The target is an HTH LytTR-type domain-containing protein from Spirosoma, possibly just one domain of it: MDQGEGNYSIIYTLDQKYVLKRSLRKVMDDLPNYFIQAQKAYLVNQHHIESIKGSTLEINQQLIPIGRNYRKQLLESIVSIY

Our starting design is a minibinder of 69 residues: MSESERPNVFIIRSLEGPSSLVRKLAEGRPLSEEDKKILRKIFRKELKEAEKEGDEEVAEQTRRELAAI

Co-folded model of the target and the binder:
Amino acid sequence: MDQGEGNYSIIYTLDQKYVLKRSLRKVMDDLPNYFIQAQKAYLVNQHHIESIKGSTLEINQQLIPIGRNYRKQLLESIVSIY
Amino acid sequence: MSESERPNVFIIRSLEGPSSLVRKLAEGRPLSEEDKKILRKIFRKELKEAEKEGDEEVAEQTRRELAAI
């Protein structure tokens, strides 16, 4: 009987999904700067963002709302990197 | 995740809950009724946090996810 409650990060790749027992913050610390927080519980890879309309980004054919507290930071990061 | 896999990563999502539930979600496996109860509890917590912060678009997304369980 296996199971800790805990903080998990689910990593979505083009091929498969991985699960790590690590907080999002700790995972983010190990990632390049093109991984940008879009919500408290979501990081997005800027290189895979297909569009942004208003406060919603499109990534891998999914629409993800950009959290209110993350909009300015995310948009500034995109302009800075491009 | 190895360094060579980072370009293929498009989203990383955090979830706080039991290991077995998180892995079922990642693998797309069917959820039991007990799994669903736990997942609803997790999403209700996330919904309350989004509402407290005034993130109405995130709250609406979370309400849709909760209703789909």

All the structures and binding outcomes here are computed predictions, and none has been measured in an experiment.

The binder lays a strand, residues 10 to 18, into the target's sheet, pairing its backbone with target G6, Y8, I10 and Y12 on one side and target A41, L43 and N45 on the other. Its first helix reaches target Y18, L31 and P32, its second lies over target Y8, I10 and V19, and its later helices approach target K40 and R68.

Residues belong to the binder unless assigned to the target. We build each candidate on the baseline, the best design so far, and compare the two.

R13, in the strand, lies against target Y42 and hydrogen-bonds to it. V22, in the second helix, rests on target Y8, I10 and V19. Would you expect R13K/V22D to help this binder engage the target?

Result: No, it should greatly hinder engagement. The binder can no longer be placed reliably. Aspartate on a hydrophobic patch is a plausible cause, though losing arginine may also matter.

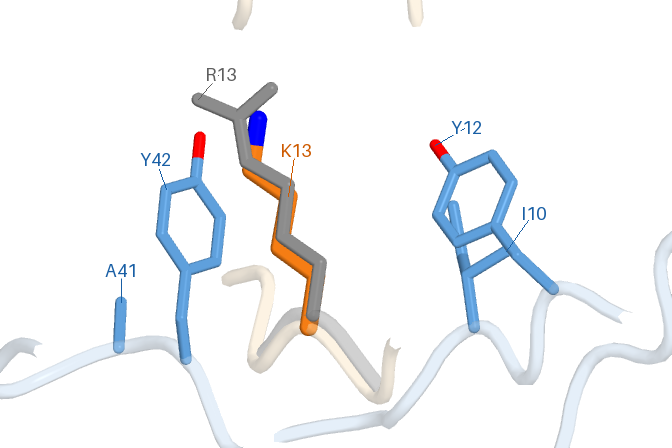
R13K beside target I10, Y12 and Y42, with the old side chain gray, the new one orange and target residues blue. In every panel, a dashed line is a polar contact in that particular model; some don't hold up in repeat predictions, and the text doesn't count them.

G17 pairs its backbone with target G6, and V58, in the fourth helix, touches target Q39 and P65. How does G17M/V58S alter the way the binder recognises the target?

Result: Predicted recognition worsens sharply, and no dependable complex emerges. The strand may need glycine's flexibility, or serine may give up useful nonpolar contact.

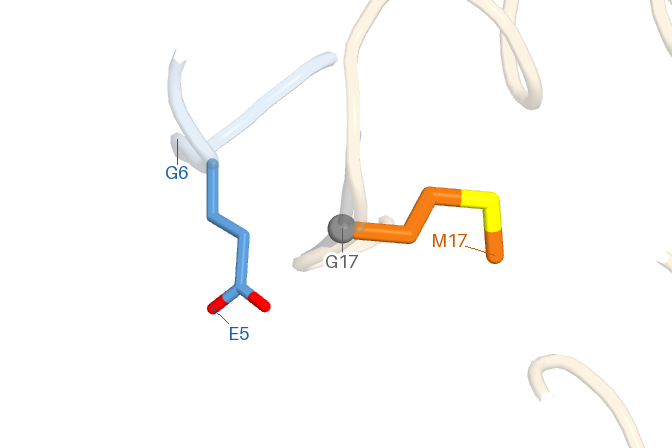
G17M with target E5 and G6.

A26, in the second helix, grazes target I10, K17 and V19, while loop residue G54 just reaches target R68. Is A26E/G54Q expected to keep, gain or lose binding?

Result: It is likely to lose binding. E26 meets target Y18 and V19 and hydrogen-bonds to the latter's backbone, while Q54 stays peripheral. Partly burying a charge may cost more than these contacts return.

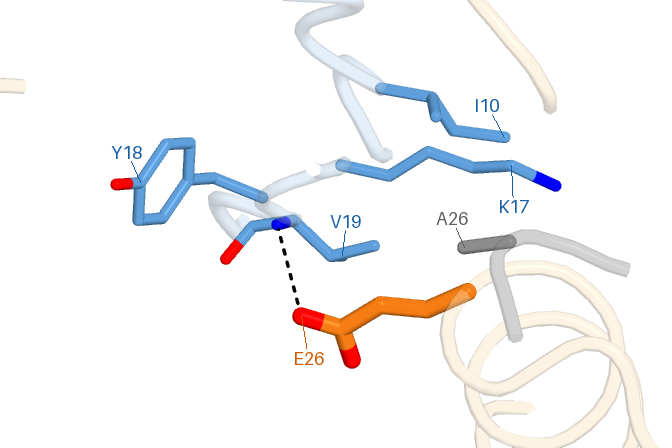
A26E with target I10, K17, Y18 and V19.

P18 ends the strand against target E5, and A26 sits at the edge of target I10, K17 and V19. Does P18G/A26M disrupt association with the target?

Result: Yes, predicted association is badly disrupted. M26 reaches target K17, Y18 and V19, but G18 makes little contact and S19 no longer rests on target Y8. Exchanging rigid proline for glycine may loosen this corner, or methionine may shift the helix.

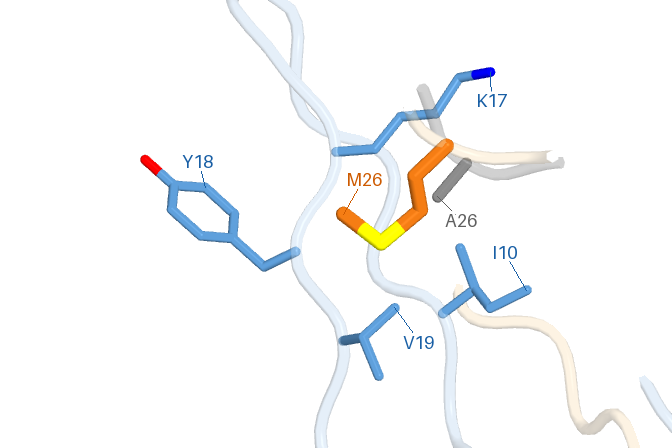
A26M with target I10, K17, Y18 and V19.

F10 begins the strand among target Y12, T13, L14, H48, I59 and N60. R23, in the second helix, touches target V19. Is F10L/R23Y tolerated without loss of affinity?

Result: Yes, predicted affinity is about the same, and the baseline stays. L10 gives up side-chain contact with target Y12 and I59 but keeps its backbone bonds, which may be what matters more here. Y23 still touches target V19.

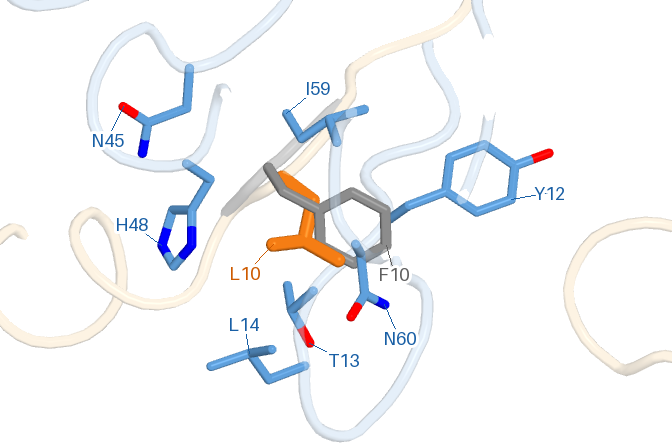
F10L with target Y12, L14, H48 and I59.

V9, just before the strand, contacts target I11 and F35, while L25, in the second helix, only brushes target K17. Would you expect V9A/L25F to help engagement?

Result: Yes, it should help, and this candidate becomes the baseline. A9 lets go of target I11 but retains target F35 and its backbone bond to target N45. F25 settles on target I10, as do L15 and A26. Better cover of that hydrophobic side chain is a likely explanation, although we cannot credit either substitution alone.

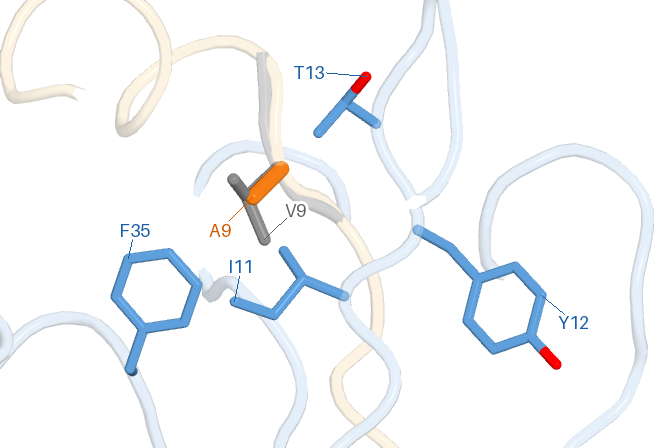
V9A with target I11, Y12, T13 and F35.

A9 now sits against target F35, and strand residue I12 nestles among target I11, L24, V27, F35 and L43. How does A9H/I12M alter recognition?

Result: Recognition is predicted to worsen greatly, leaving the binder's position uncertain. Histidine may be too bulky, or flexible methionine may fill the hydrophobic pocket less well than branched isoleucine.

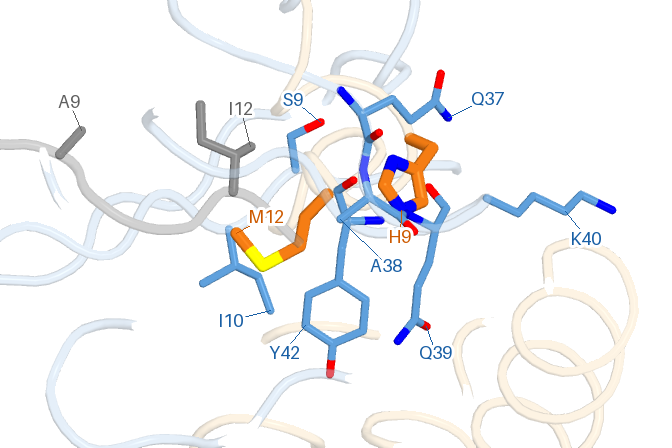
A9H/I12M laid onto the earlier design's pose, with target S9, I10, Q39 and Y42.

In the second helix, A26 rests on target I10 and E27 skims target K17. Should we expect A26N/E27Q to keep, gain or lose binding?

Result: It is likely to lose a great deal. N26 contacts target K17 and V19, and Q27 finds no lasting partner. Further away, P7 and N8 lose their hydrogen bonds to target H48 and L14, suggesting that the binder sits differently.

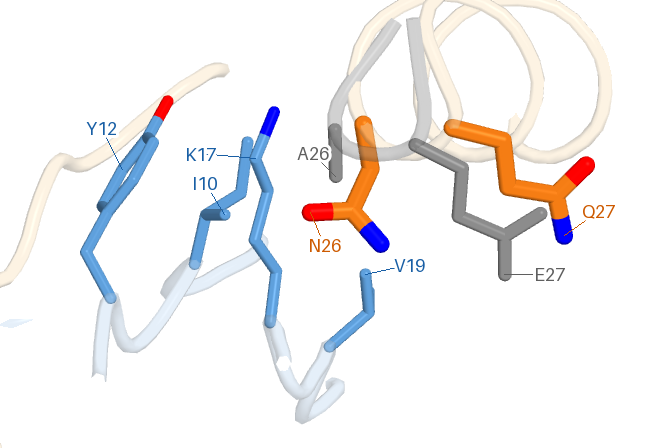
A26N/E27Q with target I10, Y12, K17 and V19.

R6, in the first helix, touches target L31 and P32 and hydrogen-bonds to the backbone of target D30. Loop residue D55 lies against target G67 and R68, bonding to the latter's backbone. Does R6L/D55E disrupt association?

Result: No, predicted association is promoted, and both substitutions join the baseline. L6 trades the hydrogen bond for contact with target F35, E55 adds hydrogen bonds to target N69, and E53 gains a salt bridge to target K40. Leucine plausibly suits the nonpolar patch while glutamate reaches further along the target loop, and either could account for the gain.

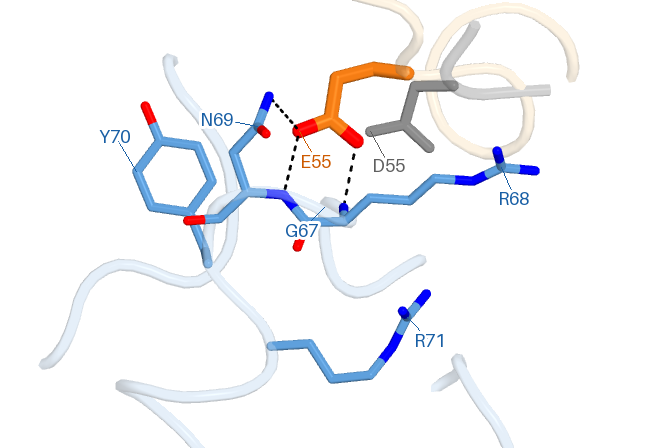
D55E with the target segment from G67 to R71.

R13 holds target Y42 through both packing and a hydrogen bond, while A26 covers target I10. Is R13N/A26K tolerated without loss of affinity?

Result: No, predicted affinity falls steeply, with no trustworthy binding arrangement. Asparagine may be too short to do arginine's job, and lysine may crowd the space that alanine fits.

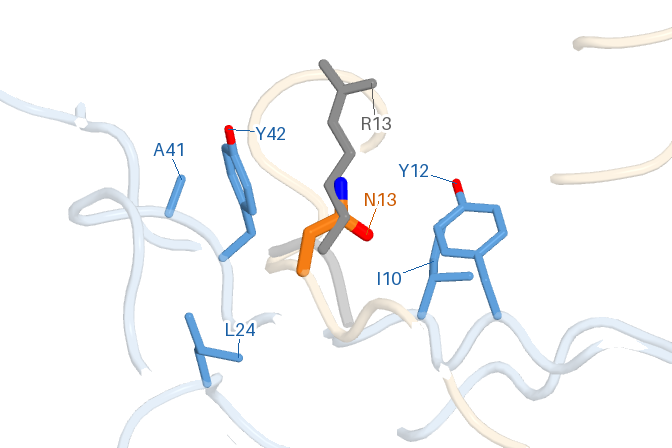
R13N with target I10, Y12 and Y42.

L6 contacts target L31, P32 and F35. L15 pairs its backbone with target Y8 and leans on target I10. Would you expect L6F/L15I to help engagement?

Result: No, modelled engagement seems unaffected, so we keep the baseline. F6 loses target F35 but adds a backbone bond to target N45, perhaps an even exchange. I15 preserves leucine's contacts.

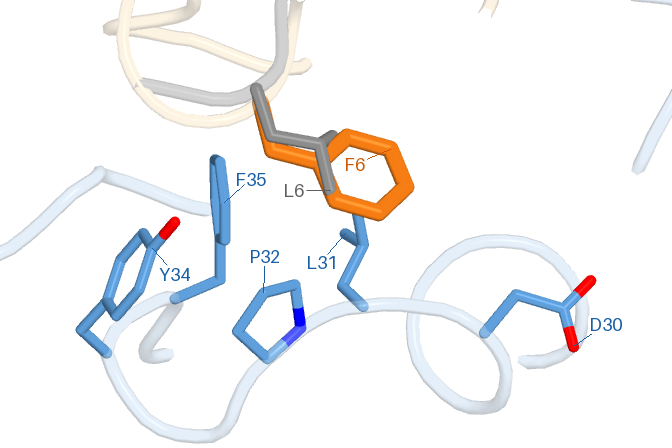
L6F with target L31, P32 and F35.

V22 lies over target Y8 and I10, and E53, in the third helix, forms a salt bridge with target K40. How does V22I/E53Q alter recognition?

Result: Predicted recognition is essentially unchanged, and the baseline stands. I22 keeps both partners, while Q53 replaces the salt bridge with a backbone bond to target N69. That bridge appears dispensable in this setting.

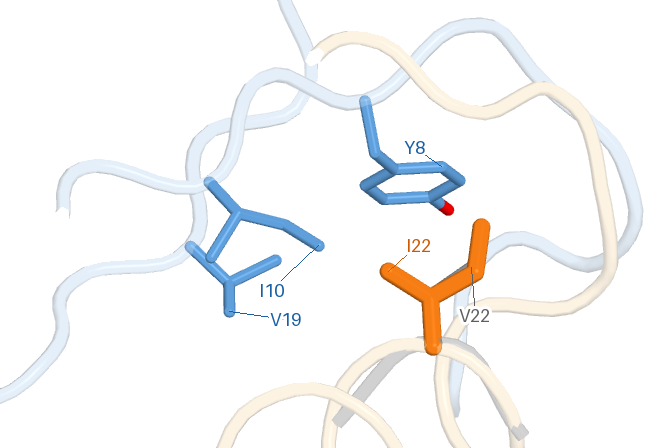
V22I with target Y8, I10 and V19.

Along the strand, L15 meets target Y8 and I10, whereas E16 hardly reaches target G6 and N7. Is L15I/E16T expected to keep, gain or lose binding?

Result: It is likely to keep it, without displacing the baseline. I15 again reproduces leucine's contacts, T16 remains marginal, and S14 adds a hydrogen bond to target N7. Both new residues are comfortable in strands, which may explain the tolerance.

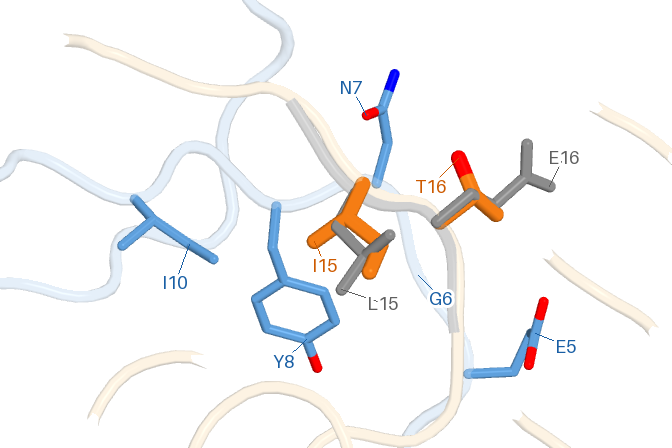
L15I/E16T with target G6, N7, Y8 and I10.

E5, in the first helix, hydrogen-bonds to target Y18, and E27 has only a glancing contact with target K17. Does E5K/E27M disrupt association?

Result: No, computed association is about the same, and neither substitution is carried forward. K5 lies against target Y18 and M27 against target K17. Neither position seems to need a negative charge.

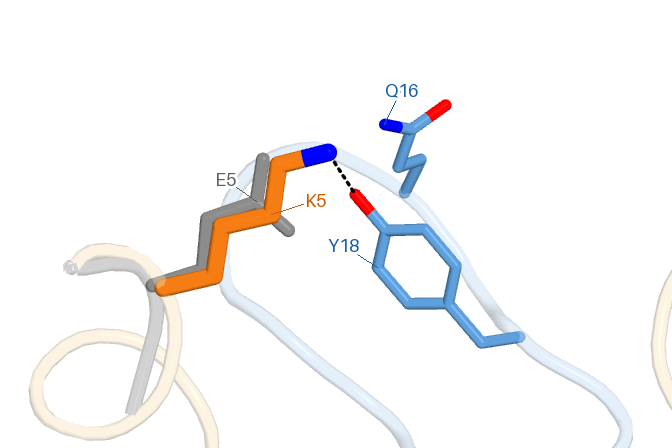
E5K with target Q16 and Y18.

Besides pairing their backbones with the target's sheet, R13 and L15 lay their side chains on target Y42 and I10, respectively. Is R13H/L15A tolerated without loss of affinity?

Result: No, a large loss is predicted, and the binder has no convincing placement. Alanine may leave target I10 less covered. Replacing R13 again accompanies a collapse, which makes it a suspect, though always alongside another substitution.

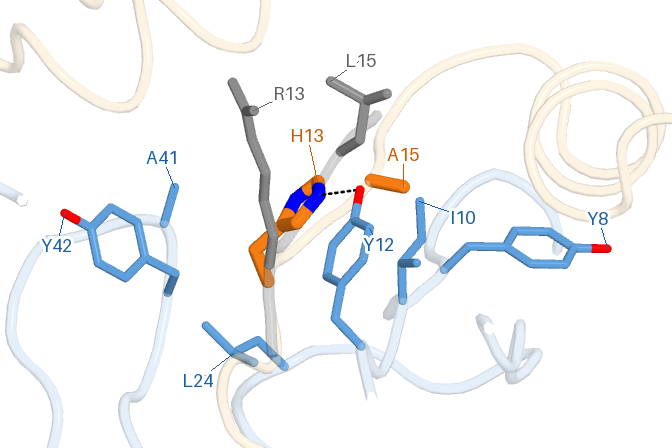
R13H/L15A with target Y8, I10, Y12 and Y42.

F25 covers target I10, while E55 lies along target G67 and hydrogen-bonds to target R68 and N69. Would you expect F25H/E55R to help engagement?

Result: No, it should hinder engagement severely. The complex is too uncertain for us to read new contacts. Histidine is more polar than phenylalanine, and arginine's side chain cannot accept hydrogen bonds as glutamate's does, so both sites may suffer.

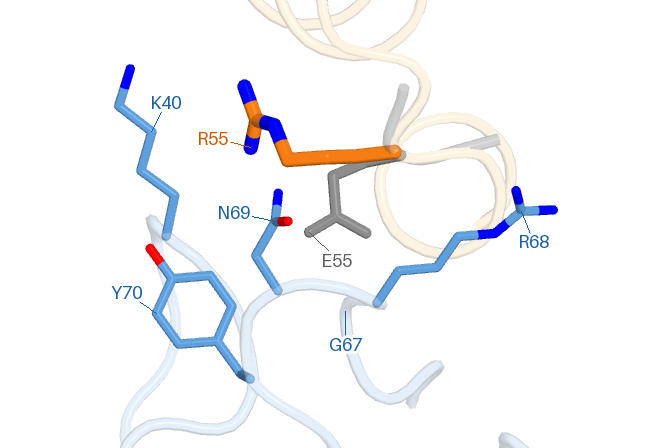
E55R laid onto the earlier design's pose, with target K40, G67, R68 and N69.

In the strand, I11 fits among target Y12, Y42, I59 and I64, and S14 touches target L24 and A41. How does I11T/S14F alter recognition?

Result: Predicted recognition worsens. Both keep their backbone pairing, but T11 loses side-chain contact with target Y12 and I64. F14 adds target N7 and S23, while L15 comes off target I10. Threonine may underfill its pocket, or phenylalanine may disturb its neighbours.

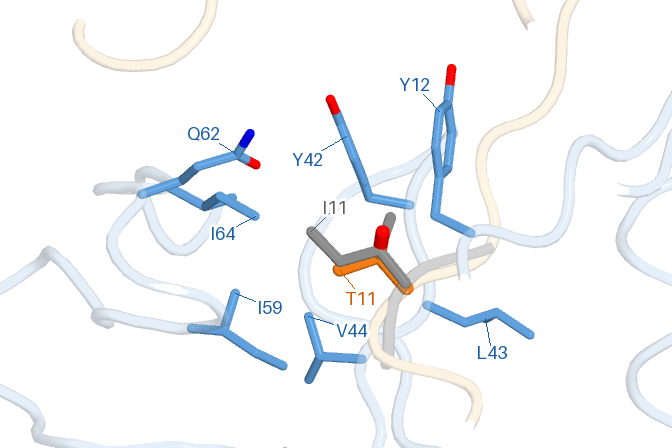
I11T with target Y12, Y42, I59 and I64.

E55 holds the target loop from G67 to N69. E57, in the fourth helix, touches target P65 and forms a salt bridge with target R68. Do you expect E55F/E57M to keep, gain or lose binding?

Result: It is likely to lose heavily. F55 leaves the loop for target K40, M57 moves among target residues including Y42, I64 and I66, and R13 loses its hydrogen bond to target Y42. The new nonpolar contacts apparently fail to replace the polar ones.

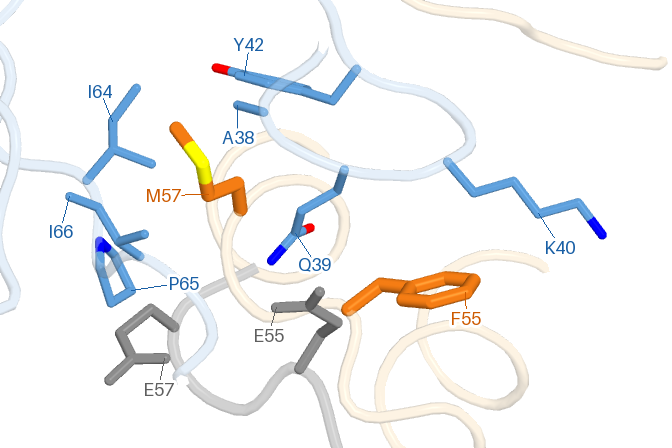
E55F/E57M with the old binder laid onto the new pose, showing target K40, Y42, I64 and I66.

The best design overall carries R6L/V9A/L25F/D55E and is predicted to bind far better than the start, with a confidently modelled interface: MSESELPNAFIIRSLEGPSSLVRKFAEGRPLSEEDKKILRKIFRKELKEAEKEGEEEVAEQTRRELAAI

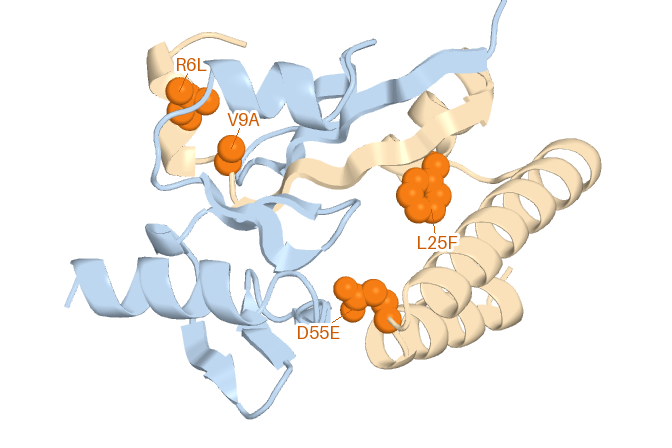
The whole final complex, with the target pale blue, the binder pale orange and side chains that differ from the start as orange spheres.

What, then, does this target want from a binder? The predictions favor a strand paired with the target's sheet on both sides, with branched hydrophobic I11 and I12 filling their pockets and R13 against target Y42. Around target I10 they favor a nonpolar cluster: leucine or isoleucine at 15, valine or isoleucine at 22, phenylalanine at 25 and a small alanine at 26. On the flanks they favor a hydrophobic residue at 6, a small one at 9, and glutamates at 55 and 57 facing target R68 and N69. Positions 5, 10, 16, 23, 27 and 53 show some latitude.

Because the substitutions come in pairs, each single-position preference is an inference. With that caution, the predictions argue against replacing R13, altering G17 or P18, enlarging A26, putting polar side chains into the hydrophobic patches, or exchanging the acids at 55 and 57 for hydrophobic residues or, at 55, a positive charge.